The target was a DUF86 domain-containing protein from the Parcubacteria group, and the sequence used may be just one domain of it.

Target sequence: MKQNLFMKDDRVYLEHILEAIEKIEKYIKHADDFEDFLKKDMVADAVIRELEIIGEASNNISKKFQDENPDIPWRQIIGIRNTLIHEYFGVNKNVVWETCQYDLKPLKKIVKSLLE

The starting design was a 93-residue minibinder: SEEEERKKALREKLKGKINELLAEMQEIVKEFSNSAEEYREFQRLNSQALRYYREFLKAGGDSPDDEKEDEELINQIVEVGKQYRQKRREAQQ

Here is the predicted structure of the unmutated complex.
Amino acid sequence: MKQNLFMKDDRVYLEHILEAIEKIEKYIKHADDFEDFLKKDMVADAVIRELEIIGEASNNISKKFQDENPDIPWRQIIGIRNTLIHEYFGVNKNVVWETCQYDLKPLKKIVKSLLE
Amino acid sequence: SEEEERKKALREKLKGKINELLAEMQEIVKEFSNSAEEYREFQRLNSQALRYYREFLKAGGDSPDDEKEDEELINQIVEVGKQYRQKRREAQQ
């Protein structure tokens, strides 16, 4: 019996983050650009759901693990849902699009390096 | 074009800022002390490097040269982070 199931749980959440990023990468390919993304509600909804999964999984990662890994932007990742919803009508699709274009690849590389 | 030159100049400026932050982070790894001050400073530098990197991506395009440069720069940021993590883990027992 492993005495540190706590560390095992952290890795599972990291794996969930990686899987969610990979799904977003697949989904976003169905939108040619931001204007097309605005028209495709099903793609946007799928992406938003996976971003929420990333935030929730990150929030479940232990404080100890977070403190041991200062090169991860934990506040940004955990707060990703709040960042997306900060606008007047709920979800800001421009923020969703920019997150997908500029934030996920760096995060993916960092998460992969943690799972090594 | 003037727009292409402006974007290229912005990318070079941002890359310069990232390289300065990388040098500071590399020095922390080299002179590793495991102090709380060092931890907070590394976290600050790394967060700032990732914020500049985001702007670096926004200033670029889809050309193979830009994509190669993007990949090379993020690999450097991730690698120094990995090195610092490794130093901390070794010190924590």

The site on the target ran from a helix end and loop (Gln66 to Pro73) to a helical stretch and its tail (Glu98 to Glu116). It mixed charged side chains with nonpolar surfaces such as Pro70, Pro73, Tyr102, Pro106 and Ile110. The binder faced it with helices 2 and 3.

Nothing here was measured: every structure and every effect is a computed prediction. Each step made one change to the binder in the working design, the best found up to that point, and was compared with it.

## Step 1: D70T

Asp70, in binder helix 3, had no steady contact with the target. With threonine there, the design was a better predicted binder, and D70T entered the working design. Thr70 made no lasting contact either, so the contacts did not explain the gain.

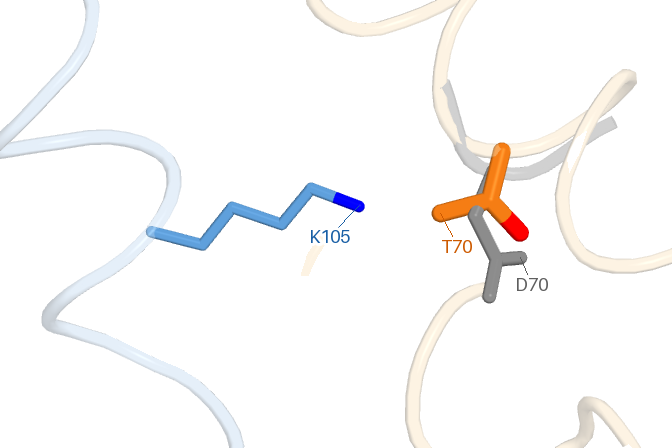
D70T near target Lys105, with the old side chain in gray, the new one in orange and target residues in blue. Only one of the repeated predictions is pictured each time, with dashes for its possible hydrogen bonds; the description keeps to bonds found in a majority of the models.

## Step 2: I74R

Ile74 in helix 3 rested against target Pro106 and Lys109. The predicted effect of arginine was strongly negative, and the change was dropped. The model could no longer place the binder reliably. A long, charged side chain probably fitted poorly against the proline ring and the lysine's hydrocarbon stem, and may have been repelled by the lysine's charge.

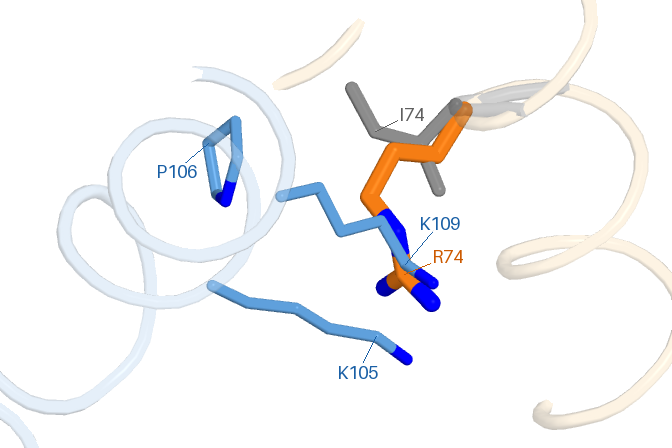
I74R, laid onto the working design's pose, with target Lys105, Pro106 and Lys109.

## Step 3: R54N

Arg54 in helix 2 formed salt bridges with target Glu98 and Asp103 and lay against Tyr102 and Asp103. The asparagine variant was much less likely to bind, by the model, so arginine stayed. No dependable pose emerged. Short and neutral, asparagine presumably lacked both the reach and the charge to pair with this acidic patch.

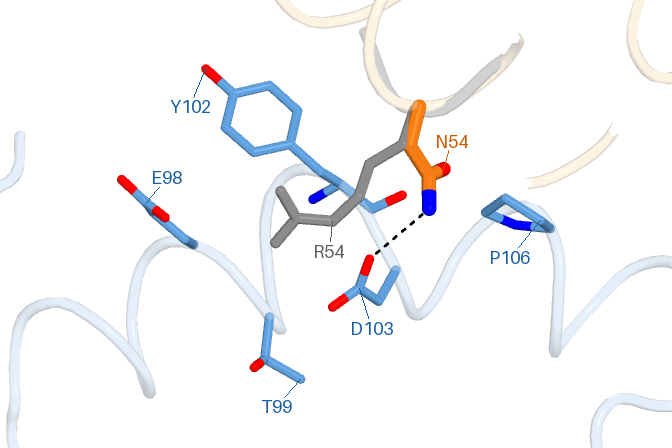
R54N with target Glu98, Thr99, Tyr102, Asp103 and Pro106.

## Step 4: K82Y

Lys82 in helix 3 had paired with target Glu116 in the starting design, but in the working design it only grazed target Asp71. Tyrosine made a far poorer predicted binder and was not kept. The pose became uncertain. So faint a contact did not account for the loss, though positive charge near these acidic residues may have mattered.

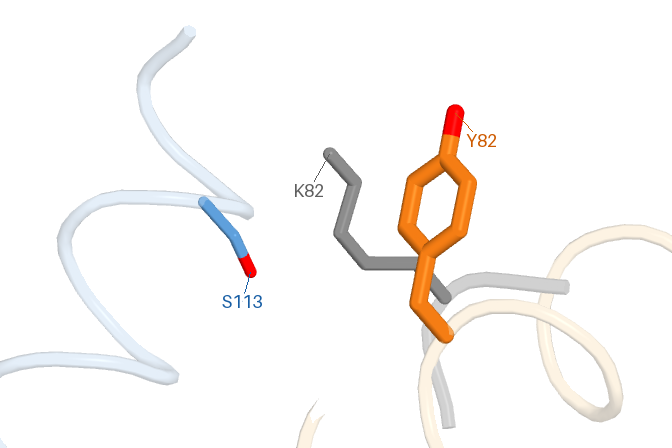
K82Y with target Ser113.

## Step 5: L57Q

Leu57 in helix 2 leaned on target Tyr102. Glutamine had a positive predicted effect, and L57Q joined D70T in the working design.

Gln57 still lay against Tyr102 and also hydrogen-bonded to its backbone. Elsewhere, binder Arg88 came to rest on target Pro70. The likely advantage was that glutamine's stem preserved the packing while its amide added a bond that leucine's side chain cannot make.

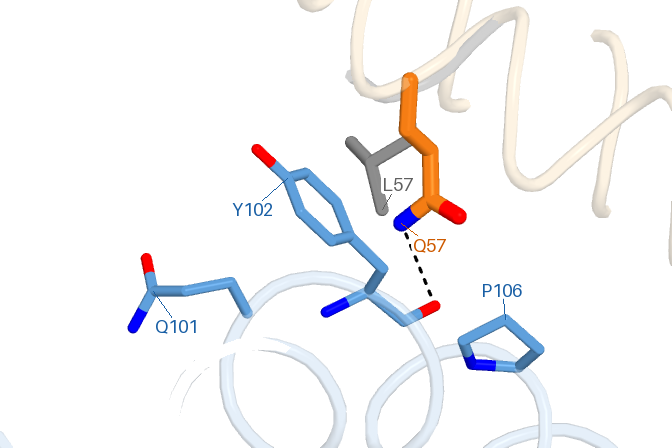
L57Q with target Gln101, Tyr102 and Pro106.

## Step 6: Y39K

Tyr39 in helix 2 hydrogen-bonded to the backbone of target Asp67 and covered both Asp67 and Pro70. With lysine, the design was less likely to bind, by the model, and tyrosine was retained.

Lys39 formed a salt bridge with Asp67 and still touched Pro70, but the backbone bond was gone. An exposed charge pair, competing with water, was probably worth less than that bond and the ring's broad packing.

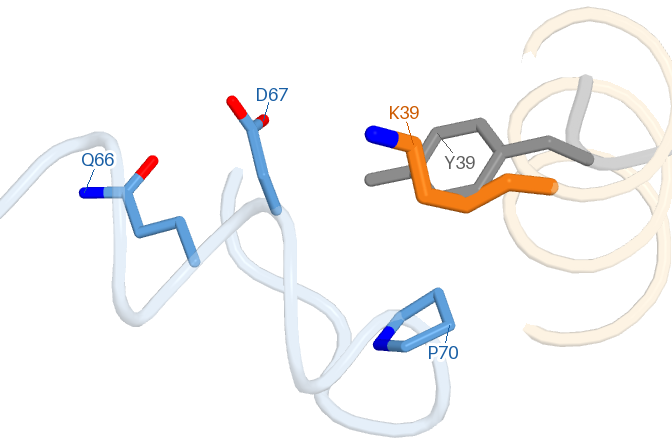
Y39K with target Gln66, Asp67 and Pro70.

## Step 7: Y84F

Tyr84 in helix 3 sat against target Pro70. Phenylalanine left predicted binding about the same and was not adopted. Phe84 met Pro70 as well, which suggested that the ring supplied the contact and the hydroxyl added little.

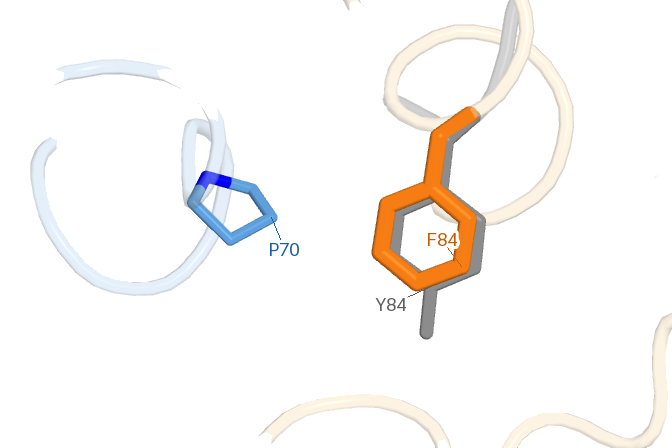
Y84F with target Pro70.

## Step 8: I74N

Binder Ile74 lay across target Pro106 and Lys109. Asparagine there gave a much poorer predicted binder, and the working design stood. No trustworthy pose was found. Since a small neutral residue had fared as badly as arginine, size and charge were unlikely to be the whole story: the position seemed to need a nonpolar side chain.

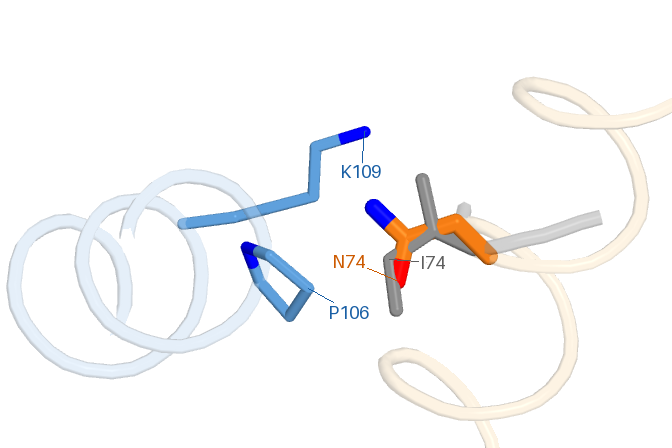
I74N with target Pro106 and Lys109.

## Step 9: I74V

The same isoleucine, in contact with target Pro106 and Lys109, was changed to valine. By the model, this design was more likely to bind, and I74V was carried forward with D70T and L57Q.

Val74 kept both contacts, while binder Leu50 gained packing on target Pro106 and binder Val78 on target Ile110. Valine is branched and nonpolar like isoleucine but one carbon smaller, which may have let its neighbors settle closer to the target.

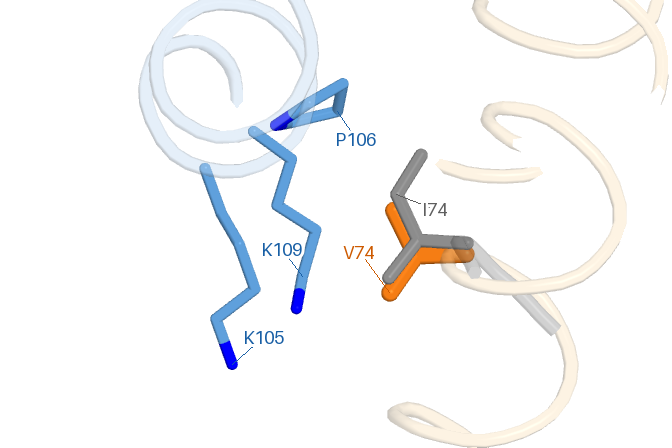
I74V with target Lys105, Pro106 and Lys109.

## Step 10: R88F

By now Arg88 in helix 3 only brushed target Asp67, Glu68 and Pro70. The predicted effect of phenylalanine was roughly neutral, so arginine remained. Phe88 lay against Glu68, apparently trading one minor contact for another.

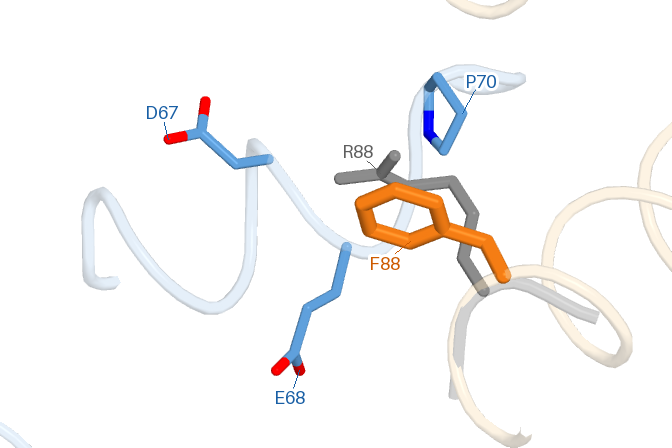
R88F with target Asp67, Glu68 and Pro70.

## Step 11: G81A

Gly81 in helix 3 made only glancing contact with target Asp71. Alanine had a large negative predicted effect and was discarded. The binder had no reliable placement. Alanine usually suits a helix better than glycine does, so the likely trouble was space: even a methyl group may have crowded the target's loop.

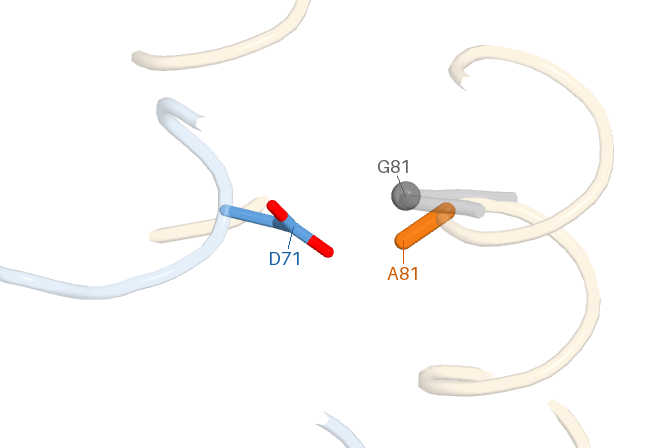
G81A with target Asp71.

## Step 12: Y53L

Tyr53 in helix 2 was seated on target Pro106. Leucine left the design far less likely to bind, by the model, and was set aside. The model did not settle on a pose. Aromatic rings stack well on proline, and a smaller, branched side chain probably could not replace that flat face.

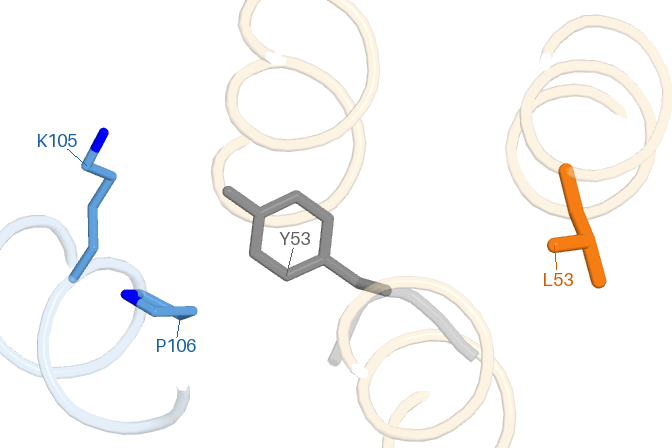
Y53L, laid onto the working design's pose, with target Lys105 and Pro106.

## Step 13: L50Y

Leu50 in helix 2 touched target Pro73 and Pro106, linking the two parts of the site. The tyrosine variant was a far poorer predicted binder, so leucine stayed. Tyr50 kept the contact with Pro106 but lost Pro73. Its long, rigid ring probably matched the space between the prolines poorly.

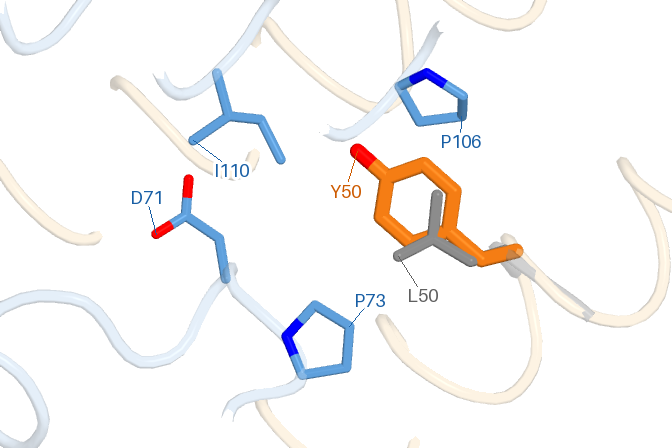
L50Y with target Asp71, Pro73, Pro106 and Ile110.

## Step 14: G81K

Binder Gly81, in slight contact with target Asp71, was changed to lysine. The predicted effect was sharply negative, and glycine was kept. No convincing pose formed. Lysine could in principle pair with the aspartate, but, as with alanine, there seemed to be no room for a side chain.

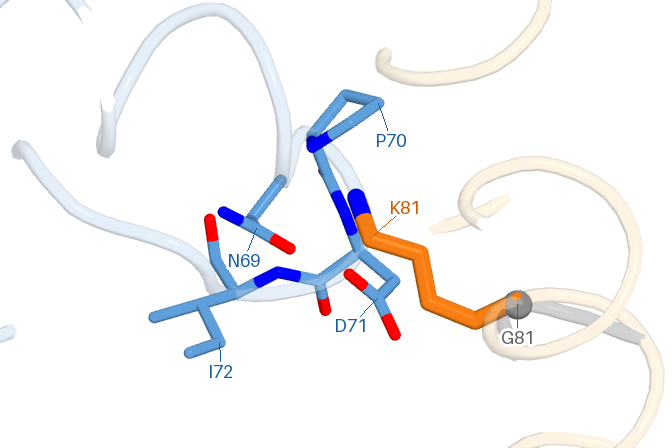
G81K, laid onto the working design's pose, with target Asn69, Pro70, Asp71 and Ile72.

## Step 15: Y84F

Binder Tyr84, still against target Pro70, was changed to phenylalanine in a working design that now included Val74. The variant was about as likely to bind, by the model, and tyrosine remained. Phe84 held the Pro70 contact, again suggesting that the hydroxyl was dispensable.

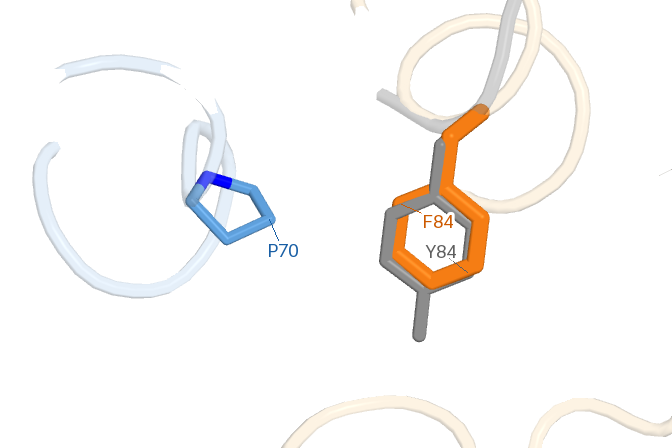
Y84F with target Pro70.

## Step 16: R54Y

Binder Arg54 paired with target Glu98 and Asp103 while lying along Tyr102. A much poorer predicted binder resulted from tyrosine, and the change was not taken up. The pose was unresolved. Tyrosine offered bulk that asparagine lacked, but neither could form salt bridges, which pointed to the positive charge as the likely requirement.

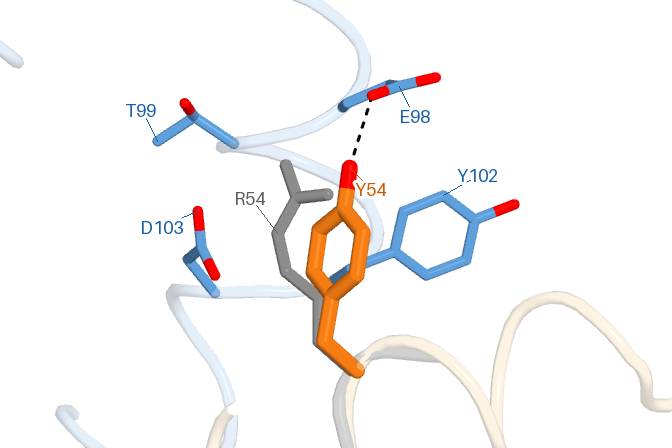
R54Y with target Glu98, Thr99, Tyr102 and Asp103.

## Step 17: L50A

Binder Leu50 spanned target Pro73 and Pro106. With alanine, the design was much less likely to bind, by the model, and the working design was unchanged. The model found no firm placement. Alanine was probably too short to reach both prolines. Taken with the tyrosine result, this suggested a need for a medium-sized nonpolar side chain.

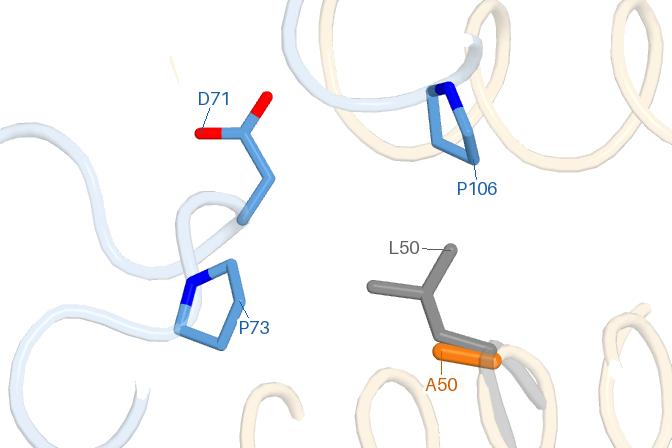
L50A, laid onto the working design's pose, with target Asp71, Pro73 and Pro106.

## Step 18: G81R

Binder Gly81, just within reach of target Asp71, was changed to arginine. The predicted effect was heavily negative, and the change was dropped.

The binder took a different pose, with Arg81 hydrogen-bonded to the backbone of target Phe89 and resting on target Phe89 and Gly90. These contacts lay outside the original site. As with alanine and lysine, the side chain probably prevented helix 3 from lying close to the Asp71 loop.

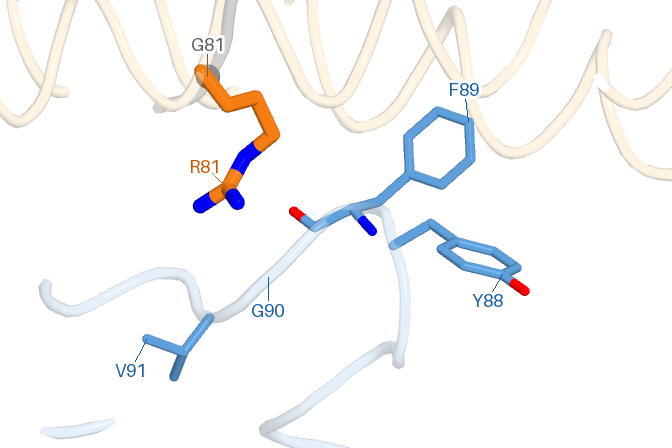
G81R, with the old binder laid onto the variant's pose, beside target Tyr88, Phe89, Gly90 and Val91.

## Step 19: F42W

Phe42 in helix 2 had no persistent contact with the target. Tryptophan made a predicted binder of about equal standing and was not carried forward.

Trp42 reached target Pro70, but packing was lost between binder Gln43 and target Pro70, binder Asn46 and target Asp71, and binder Arg54 and target Tyr102. The larger ring may have nudged helix 2, canceling its own gain.

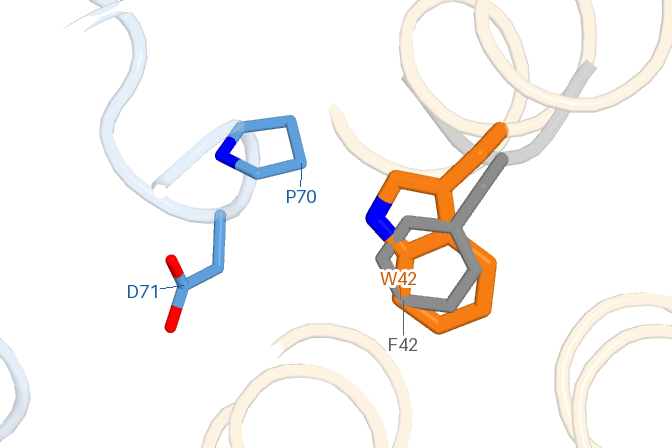
F42W with target Pro70 and Asp71.

## The final design

The best design overall carried L57Q, D70T and I74V. It was a far better predicted binder than the start, and its interface was modelled with confidence.

Final sequence: SEEEERKKALREKLKGKINELLAEMQEIVKEFSNSAEEYREFQRLNSQALRYYREFQKAGGDSPDDEKETEELVNQIVEVGKQYRQKRREAQQ

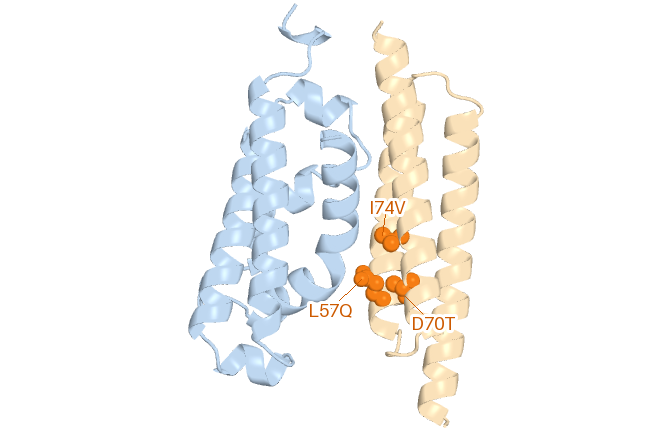
The final complex, with the target in pale blue, the binder in pale orange and the side chains that differ from the start as orange spheres.

## What the target wants from a binder

The predictions favored well-fitted nonpolar side chains around target Pro106: leucine at binder position 50, also reaching Pro73, tyrosine at 53 and valine at 74. At the target's Glu98 and Asp103 they favored arginine at binder 54, with glutamine at 57 bonding to the backbone of target Tyr102. Along the Pro70 loop they favored tyrosine at binder 39, either tyrosine or phenylalanine at 84, and glycine at 81. Threonine at binder 70 and lysine at 82 were preferred for reasons the contacts left unclear, while 42 and 88 tolerated the aromatic replacements tried.

Other modelled contacts were never tested by a change. These included binder Glu71, Asn75 and Val78 around target Lys109, binder Lys58 with target Glu98, and binder Asn46, Arg85 and Arg89 along the target's Asn69 to Asp71 loop.

The predictions argued against adding a side chain at binder 81, placing polar residues at 74, making 50 much larger or smaller, removing the charge at 54, or giving up the rings at 39 and 53. A new contact alone did not improve predicted binding when it came at the cost of existing ones.